Mutating a nanobody against the transcriptional antiterminator Rof

The target is Rof, a transcriptional antiterminator from Gammaproteobacteria, with the sequence: MSSDYTPIACALHDEYEIAVMHLQPLHLCWKEVDGSRGEADVLPVDIEVKNGEEFLVVKLKQADAVKHIRLDRIVSHK

The starting nanobody, numbered sequentially along its chain, is: QVQLVESGGGLVQVGGSLRLSCVVSGSISSLLILGWYRQAPGKRREMVADIFRRGSTRYAGSVKGRFTISRDNAKKTSYLQMNNVKPEDTGVYYCRLLRRSSYWGQGTQVTVSS

The predicted pose of the binder on its target:
């Protein structure tokens, strides 16, 4: 079964690993599956691999909720 | 819970080689940075090598060119190939999974004899 997931560059993946290790807050902008956009200050808590796709697992400060964002859908991270 | 188990330690002659292994087990969704640290008697635990999930590596200056870290993500295992060992490489070698809370193995002794 083919997937439209495109692995991100190794250097960028390493940046997320470091952010998870330090719980470094990020300001993320991302695309949702339905085409809408998300934007929030988040705490990256894990990187998860599921069915060959890679996700940044984040805590959304305002919602006290955990979200899984596929790495190739992240538009910006500061 | 997460467990790290080191193996491969022992006695090695100066100039010789030794390969350490660390298997990570337990309920953890993915491995990220894996590392090897060491502690000689009377000294602080020091970093030896790190490897990122995608394979990027970092080494302490004292081991660069002599030691090689690698990983097998399918087996949840990291390896430390120690070549051209020196007396100062003697110590207890610890495997580490680097996350917010680091997970450590119990250590494996490496003794370099002349």
């Amino acid at each position: 079964m083919s997937s439209d997931y495109t692995p991100i560059a190794c250097a960028l993946h390493d940046e997320y690993e470091i952010a998870v290790m330090h719980l470094q807050p990020l300001h993320l902008c991302w695309k949702e599956v339905d085409g809408s956009r998300g934007e929030a200050d988040v705490l990256p808590v894990d990187i998860e691999v599921k069915n060959g796709e890679e996700f940044l697992v984040v805590k959304l400060k305002q919602a006290d909720a955990v979200k899984h964002i596929r790495l190739d859908r992240i538009v910006s991270h500061k | 819970q997460v467990q790290l188990v080191e193996s491969g330690g022992g006695l090695v002659q100066v100039g010789g080689s030794l390969r350490l292994s660390c298997v990570v087990s337990g309920s953890i969704s993915s491995l990220l940075i894996l590392g090897w640290y060491r502690q000689a008697p009377g000294k602080r635990r020091e970093m030896v090598a790190d490897i990122f999930r995608r394979g990027s590596t970092r080494y302490a200056g004292s081991v660069k060119g002599r030691f090689t870290i690698s990983r097998d993500n399918a087996k949840k295992t990291s390896y430390l190939q120690m070549n051209n060992v020196k007396p100062e490489d003697t110590g207890v070698y610890y495997c580490r999974l680097l996350r917010r809370s680091s997970y450590w193995g119990q250590g494996t002794q490496v003794t370099v004899s002349s």

Every structure and binding outcome here is a prediction, with no experimental measurement behind it.

Carrying R54K, the nanobody is predicted to bind far worse than the starting design, which is the current lead. Arg54 in CDR2 forms a salt bridge with the target's Glu54, hydrogen bonds to the backbone of Ile8, and lies against Cys10 and His13. The lysine mutant cannot be placed reliably on Rof. Lysine keeps the positive charge, so the likely loss is arginine's longer reach and its flat guanidinium group, which can donate hydrogen bonds in several directions at once.

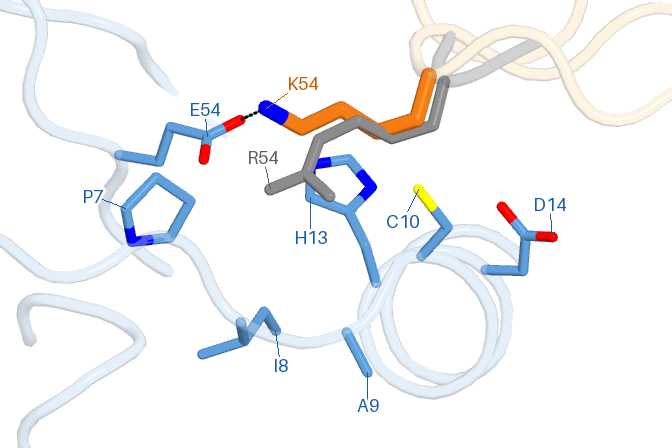
R54K is shown near Rof's Ile8, Cys10, His13 and Glu54, with the old side chain in gray, the new one in orange and target residues in blue. Dashes in these pictures mark polar contacts in a single prediction; the text follows the consensus of the predictions, so the two can differ.

L32I/L98I is predicted to be highly unfavorable for binding. Leu32 in CDR1 rests against the target's Glu17, Val20 and Ile47, while Leu98 in CDR3 meets its Met21. The double mutant has no dependable binding pose. Isoleucine is similarly hydrophobic but branches closer to the backbone, which may spoil the fit at either site. This mutant cannot tell us which.

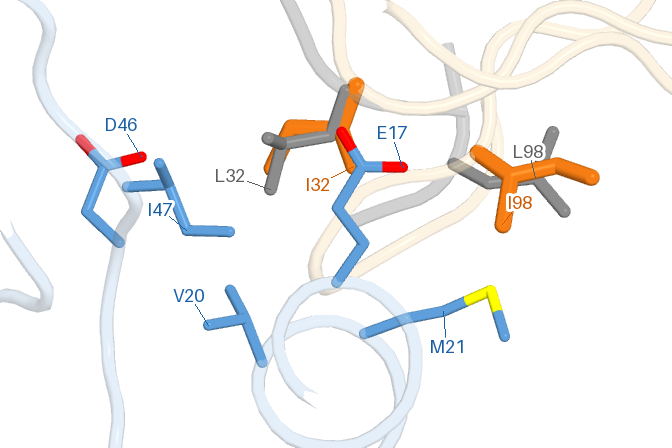
L32I/L98I is shown with Rof's Glu17, Val20, Met21 and Ile47.

Following L32R, predicted binding to the target is reduced. The leucine's contacts with Rof's Glu17, Val20 and Ile47 give way to an uncertain pose. An arginine might seem a good partner for Glu17, but it also brings a long, charged side chain to the nonpolar Val20 and Ile47, and that cost probably dominates.

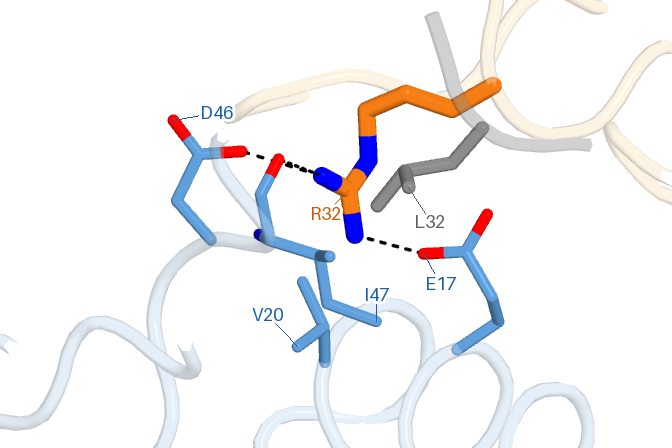
L32R is shown with Rof's Glu17, Val20, Asp46 and Ile47.

Think of S30D as a downgrade to predicted binding. Ser30 in CDR1 hydrogen bonds to the backbone of the target's Ile47, whereas the aspartate mutant has no well-defined placement. This strand of Rof already carries Asp46 and Glu48, so an added negative charge may be repelled.

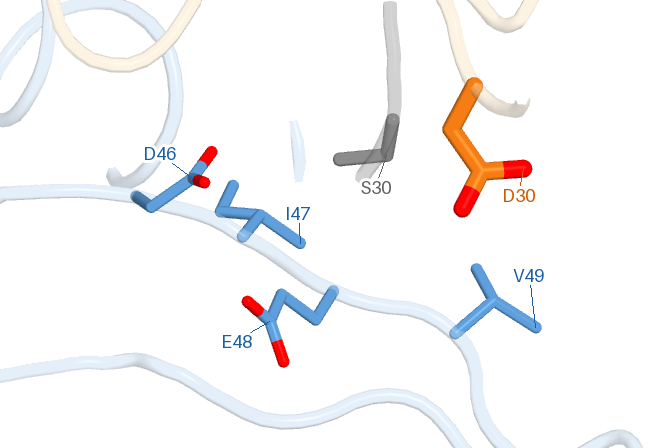
S30D is shown beside Rof's Asp46, Ile47, Glu48 and Val49.

Between the current lead and the R54H mutant, the better predicted binder is the lead, by a wide margin. Histidine is shorter than arginine and mostly uncharged at neutral pH, so it is unlikely to bridge to the target's Glu54 while also reaching the Ile8 backbone. As with lysine, no trustworthy pose emerges.

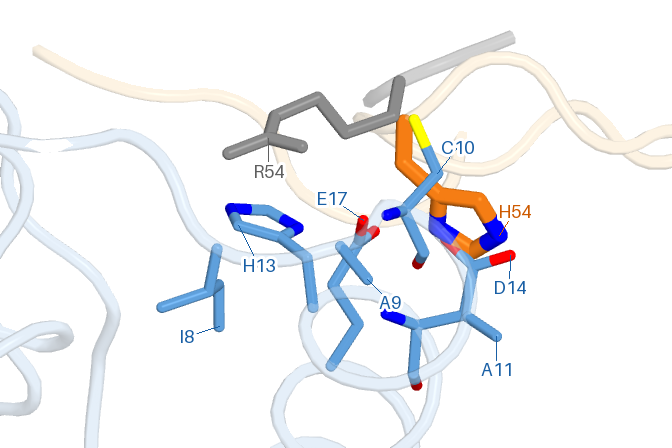
R54H is shown with the mutant laid onto the lead's pose, near Rof's Ile8, Cys10, His13 and Asp14.

When it comes to R100S, predicted binding gets better. Arg100 in CDR3 leans on the target's Leu23 without forming a salt bridge, and serine keeps that contact. The contacts alone do not explain the gain, though a small side chain may sit more easily beside a leucine than a long, charged one. This mutant becomes the current lead.

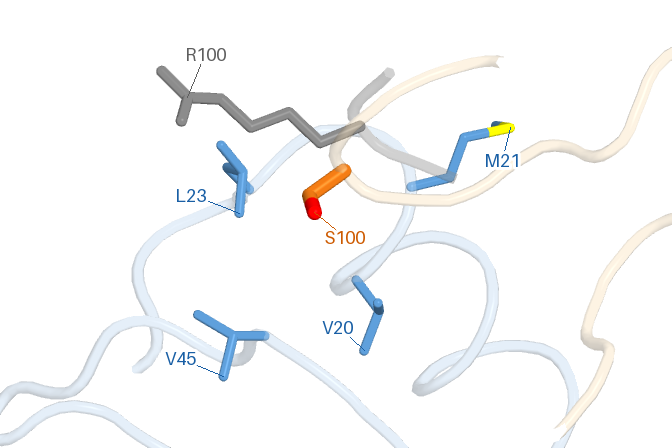
R100S is shown with Rof's Val20, Met21, Leu23 and Val45.

With S30V added, the nanobody is expected to bind better than the current lead. The serine's hydrogen bond to the backbone of Rof's Ile47 disappears, as does the bond from the nanobody's neighboring Ser29 to the target's Asp46. In exchange, Val30 settles against the target's Val49. Exposed hydrogen bonds compete with water and often add little, so the nonpolar contact may be worth more, a reading that also fits the aspartate result. The lead now carries S30V/R100S.

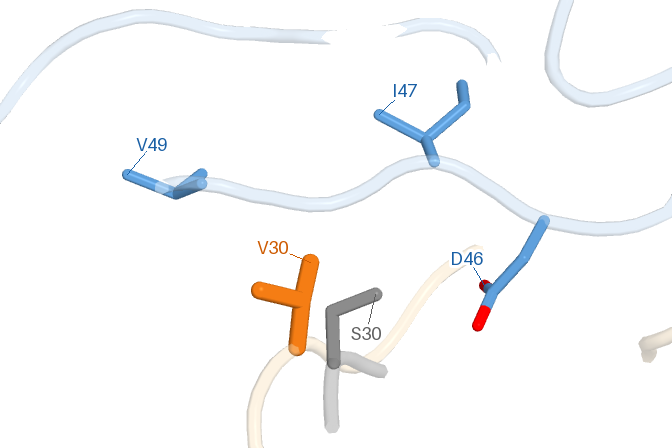
S30V is shown with Rof's Asp46, Ile47 and Val49.

R99H is predicted to be about neutral for binding. Arg99 in CDR3 forms a salt bridge with the target's Asp46, and histidine instead hydrogen bonds to that residue and rests against it. The new contacts seem to serve about as well as the charge pair. The lead keeps Arg99.

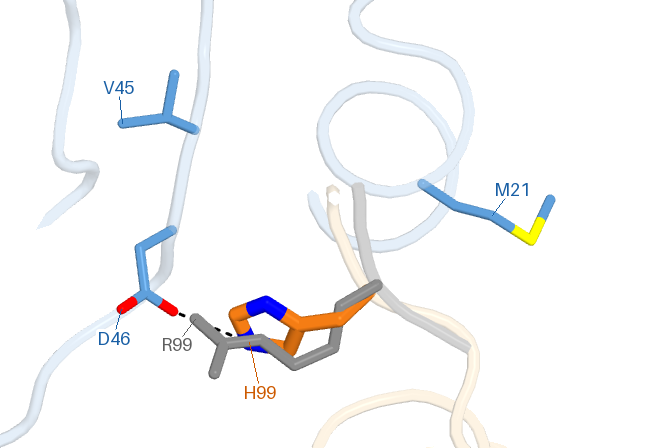
R99H is shown with Rof's Met21, Val45 and Asp46.

After F52Y, predicted binding is sharply reduced. Phe52 in CDR2 lies against Asp14, Glu17 and Ile18 on a helix of Rof, and the tyrosine mutant has no reliable pose. The only addition is a hydroxyl group, which suggests that the ring sits too snugly to accept another atom, or that the hydroxyl is buried without a partner.

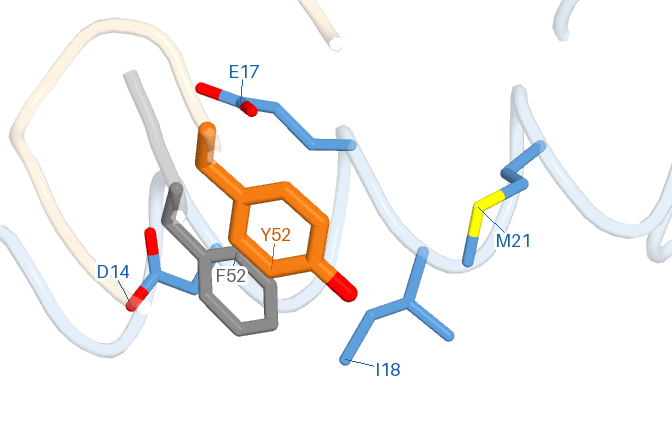
F52Y is shown with Rof's Asp14, Glu17, Ile18 and Met21.

Consider L32E a large downgrade to predicted binding. Where leucine covers the target's Glu17, Val20 and Ile47, glutamate leaves the placement in doubt. It probably suffers both from putting a charge against nonpolar residues and from repelling Glu17. Since arginine also fares poorly, this site appears to favor a hydrophobic side chain over a charge of either sign.

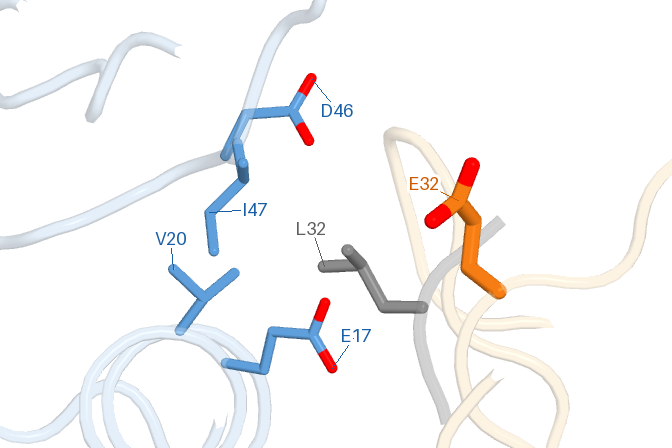
L32E is shown with Rof's Glu17, Val20, Asp46 and Ile47.

Of the current lead and the R54I/L98I mutant, the lead is predicted to bind far better. Isoleucine at position 54 cannot reproduce arginine's salt bridge to the target's Glu54 or its hydrogen bond to the Ile8 backbone, and isoleucine at 98 reshapes the side chain facing Rof's Met21. No convincing pose results. The earlier mutants make the loss of Arg54 a plausible cause, but the two effects are not separated here.

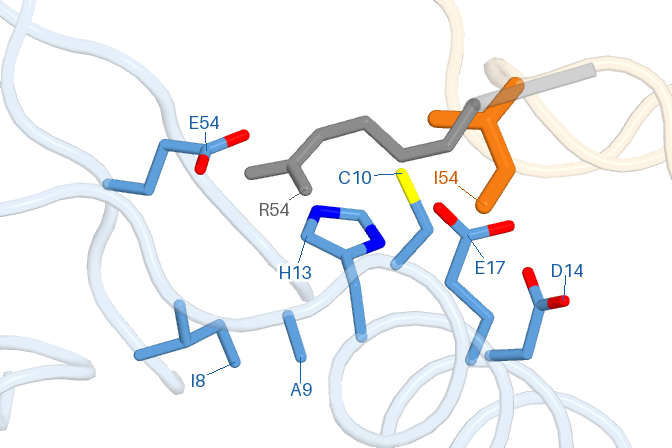
The R54I mutation is shown near Rof's Ile8, Cys10, His13 and Glu54.

As for R99Y, predicted binding stays about where it is. Like histidine, tyrosine replaces the salt bridge to Rof's Asp46 with a hydrogen bond and close contact to the same residue. A positive charge therefore seems dispensable at position 99, unlike the arginine at position 54. The lead is unchanged.

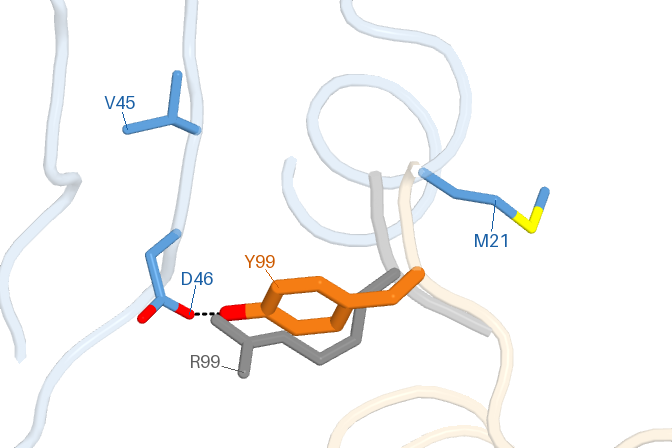
R99Y is shown with Rof's Met21, Val45 and Asp46.

Carrying F52M, the nanobody is expected to bind much worse than the current lead. Methionine is hydrophobic but flexible, without the flat face that phenylalanine presents to the target's Asp14, Glu17 and Ile18, and the mutant's pose is unresolved. Together with the tyrosine result, this suggests that the site selects for a precise shape.

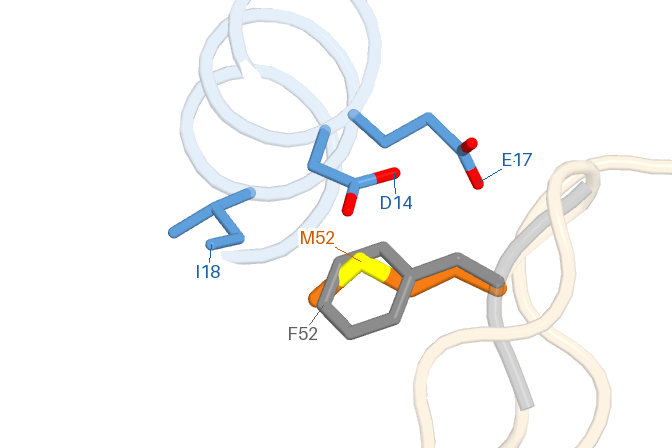
F52M is shown with Rof's Asp14, Glu17 and Ile18.

L98M/R99G is predicted to be favorable for binding. Met98 keeps the leucine's contact with the target's Met21, while Gly99 gives up the Asp46 salt bridge and only grazes Val20 and Met21. Nearby, the nanobody's Ser100 now sits against Rof's Val45 and hydrogen bonds to its backbone. Elsewhere, the nanobody's Ile33 loses a backbone hydrogen bond to the target's Glu17, and its Arg53 loses a hydrogen bond to His13 and a salt bridge to Glu54 on the target.

Glycine's flexibility and methionine's adaptable chain may let CDR3 settle more comfortably, though neither mutation can take the credit alone. The lead becomes S30V/L98M/R99G/R100S.

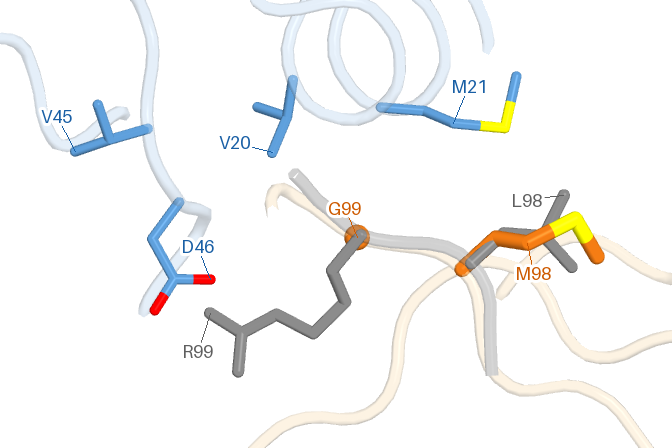
L98M/R99G is shown with Rof's Val20, Met21, Val45 and Asp46.

Following G99L, predicted binding is greatly reduced. Like glycine, leucine only brushes the target's Val20 and Met21, and it adds a slight touch on Asp46. The polar bonds just lost by the nanobody's Ile33 and Arg53 return, but the hydrogen bond from its Ser100 to the backbone of Rof's Val45 breaks. Leucine may hinder the loop shape that glycine allows while lacking the polar group that arginine, histidine and tyrosine offer to Asp46. Gly99 stays.

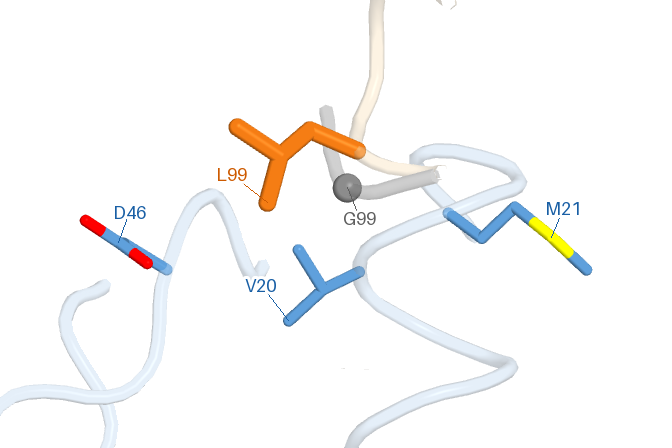
G99L is shown with Rof's Val20, Met21 and Asp46.

Think of M98I as a step down in predicted binding. Isoleucine still contacts the target's Met21, and the same polar bonds from the nanobody's Ile33 and Arg53 reappear, so the contacts do not account for the drop. Branching near the backbone may fit poorly here, which would be consistent with both double mutants containing L98I. The lead retains Met98.

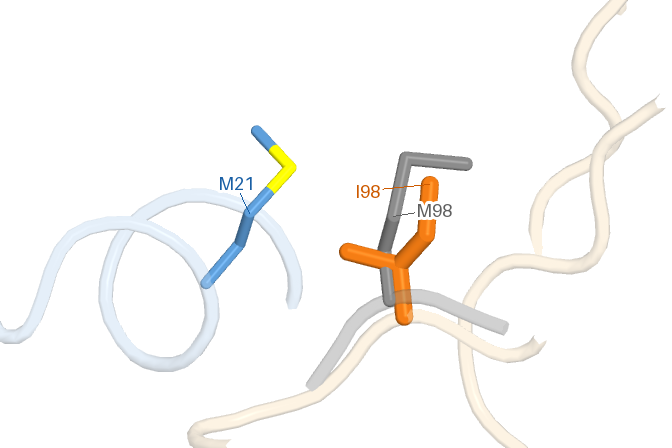
M98I is shown beside Rof's Met21.

Between the current lead and the V30I/F52A mutant, the stronger predicted binder is the lead, by far. In the lead, Val30 touches the target's Glu48 and Val49, and Phe52 covers its Asp14, Glu17 and Ile18. The mutant cannot be positioned with confidence. Removing the ring is the likelier cause, given the other results at position 52, but the effect of V30I alone is unknown.

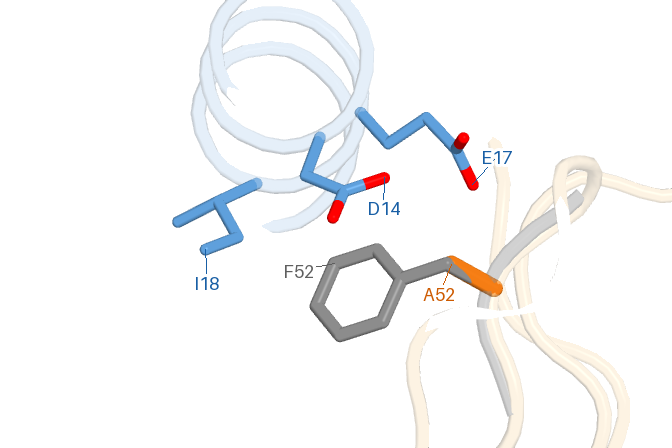
The F52A mutation is shown with the mutant laid onto the lead's pose, beside Rof's Asp14, Glu17 and Ile18.

The best design overall is S30V/L98M/R99G/R100S, which has a confidently modelled interface and is predicted to bind far better than the starting nanobody. Its sequence is: QVQLVESGGGLVQVGGSLRLSCVVSGSISVLLILGWYRQAPGKRREMVADIFRRGSTRYAGSVKGRFTISRDNAKKTSYLQMNNVKPEDTGVYYCRLMGSSSYWGQGTQVTVSS

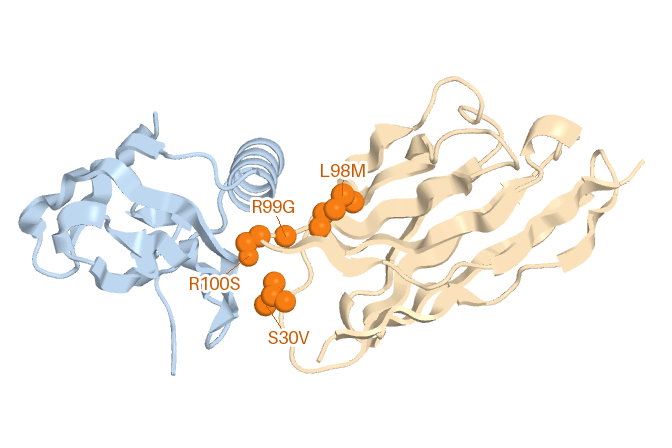
The final complex is shown with Rof in pale blue, the nanobody in pale orange and the side chains that differ from the start as orange spheres.

Against Rof, the predictions favor keeping the nanobody's Arg54, Phe52 and Leu32. Arginine links the target's Glu54 and Ile8 backbone, phenylalanine lies along Asp14, Glu17 and Ile18, and leucine covers Val20 and Ile47. Even close substitutes fare badly at positions 52 and 54, and charges are best avoided at 32. The nanobody's Ile33, Arg53 and Ser56 also contact the target's helical face, but they remain untested.

The predicted gains lie around this core. Position 30 favors a small hydrophobic residue against Rof's Val49 and disfavors an acidic one. In CDR3, the favored combination is methionine at 98 against the target's Met21, glycine at 99, and serine at 100 bonding to the target's Val45 backbone, with isoleucine at 98 and leucine at 99 to be avoided. Although this surface of Rof is rich in acidic residues, the predictions reward a close fit more consistently than added positive charge or extra polar bonds.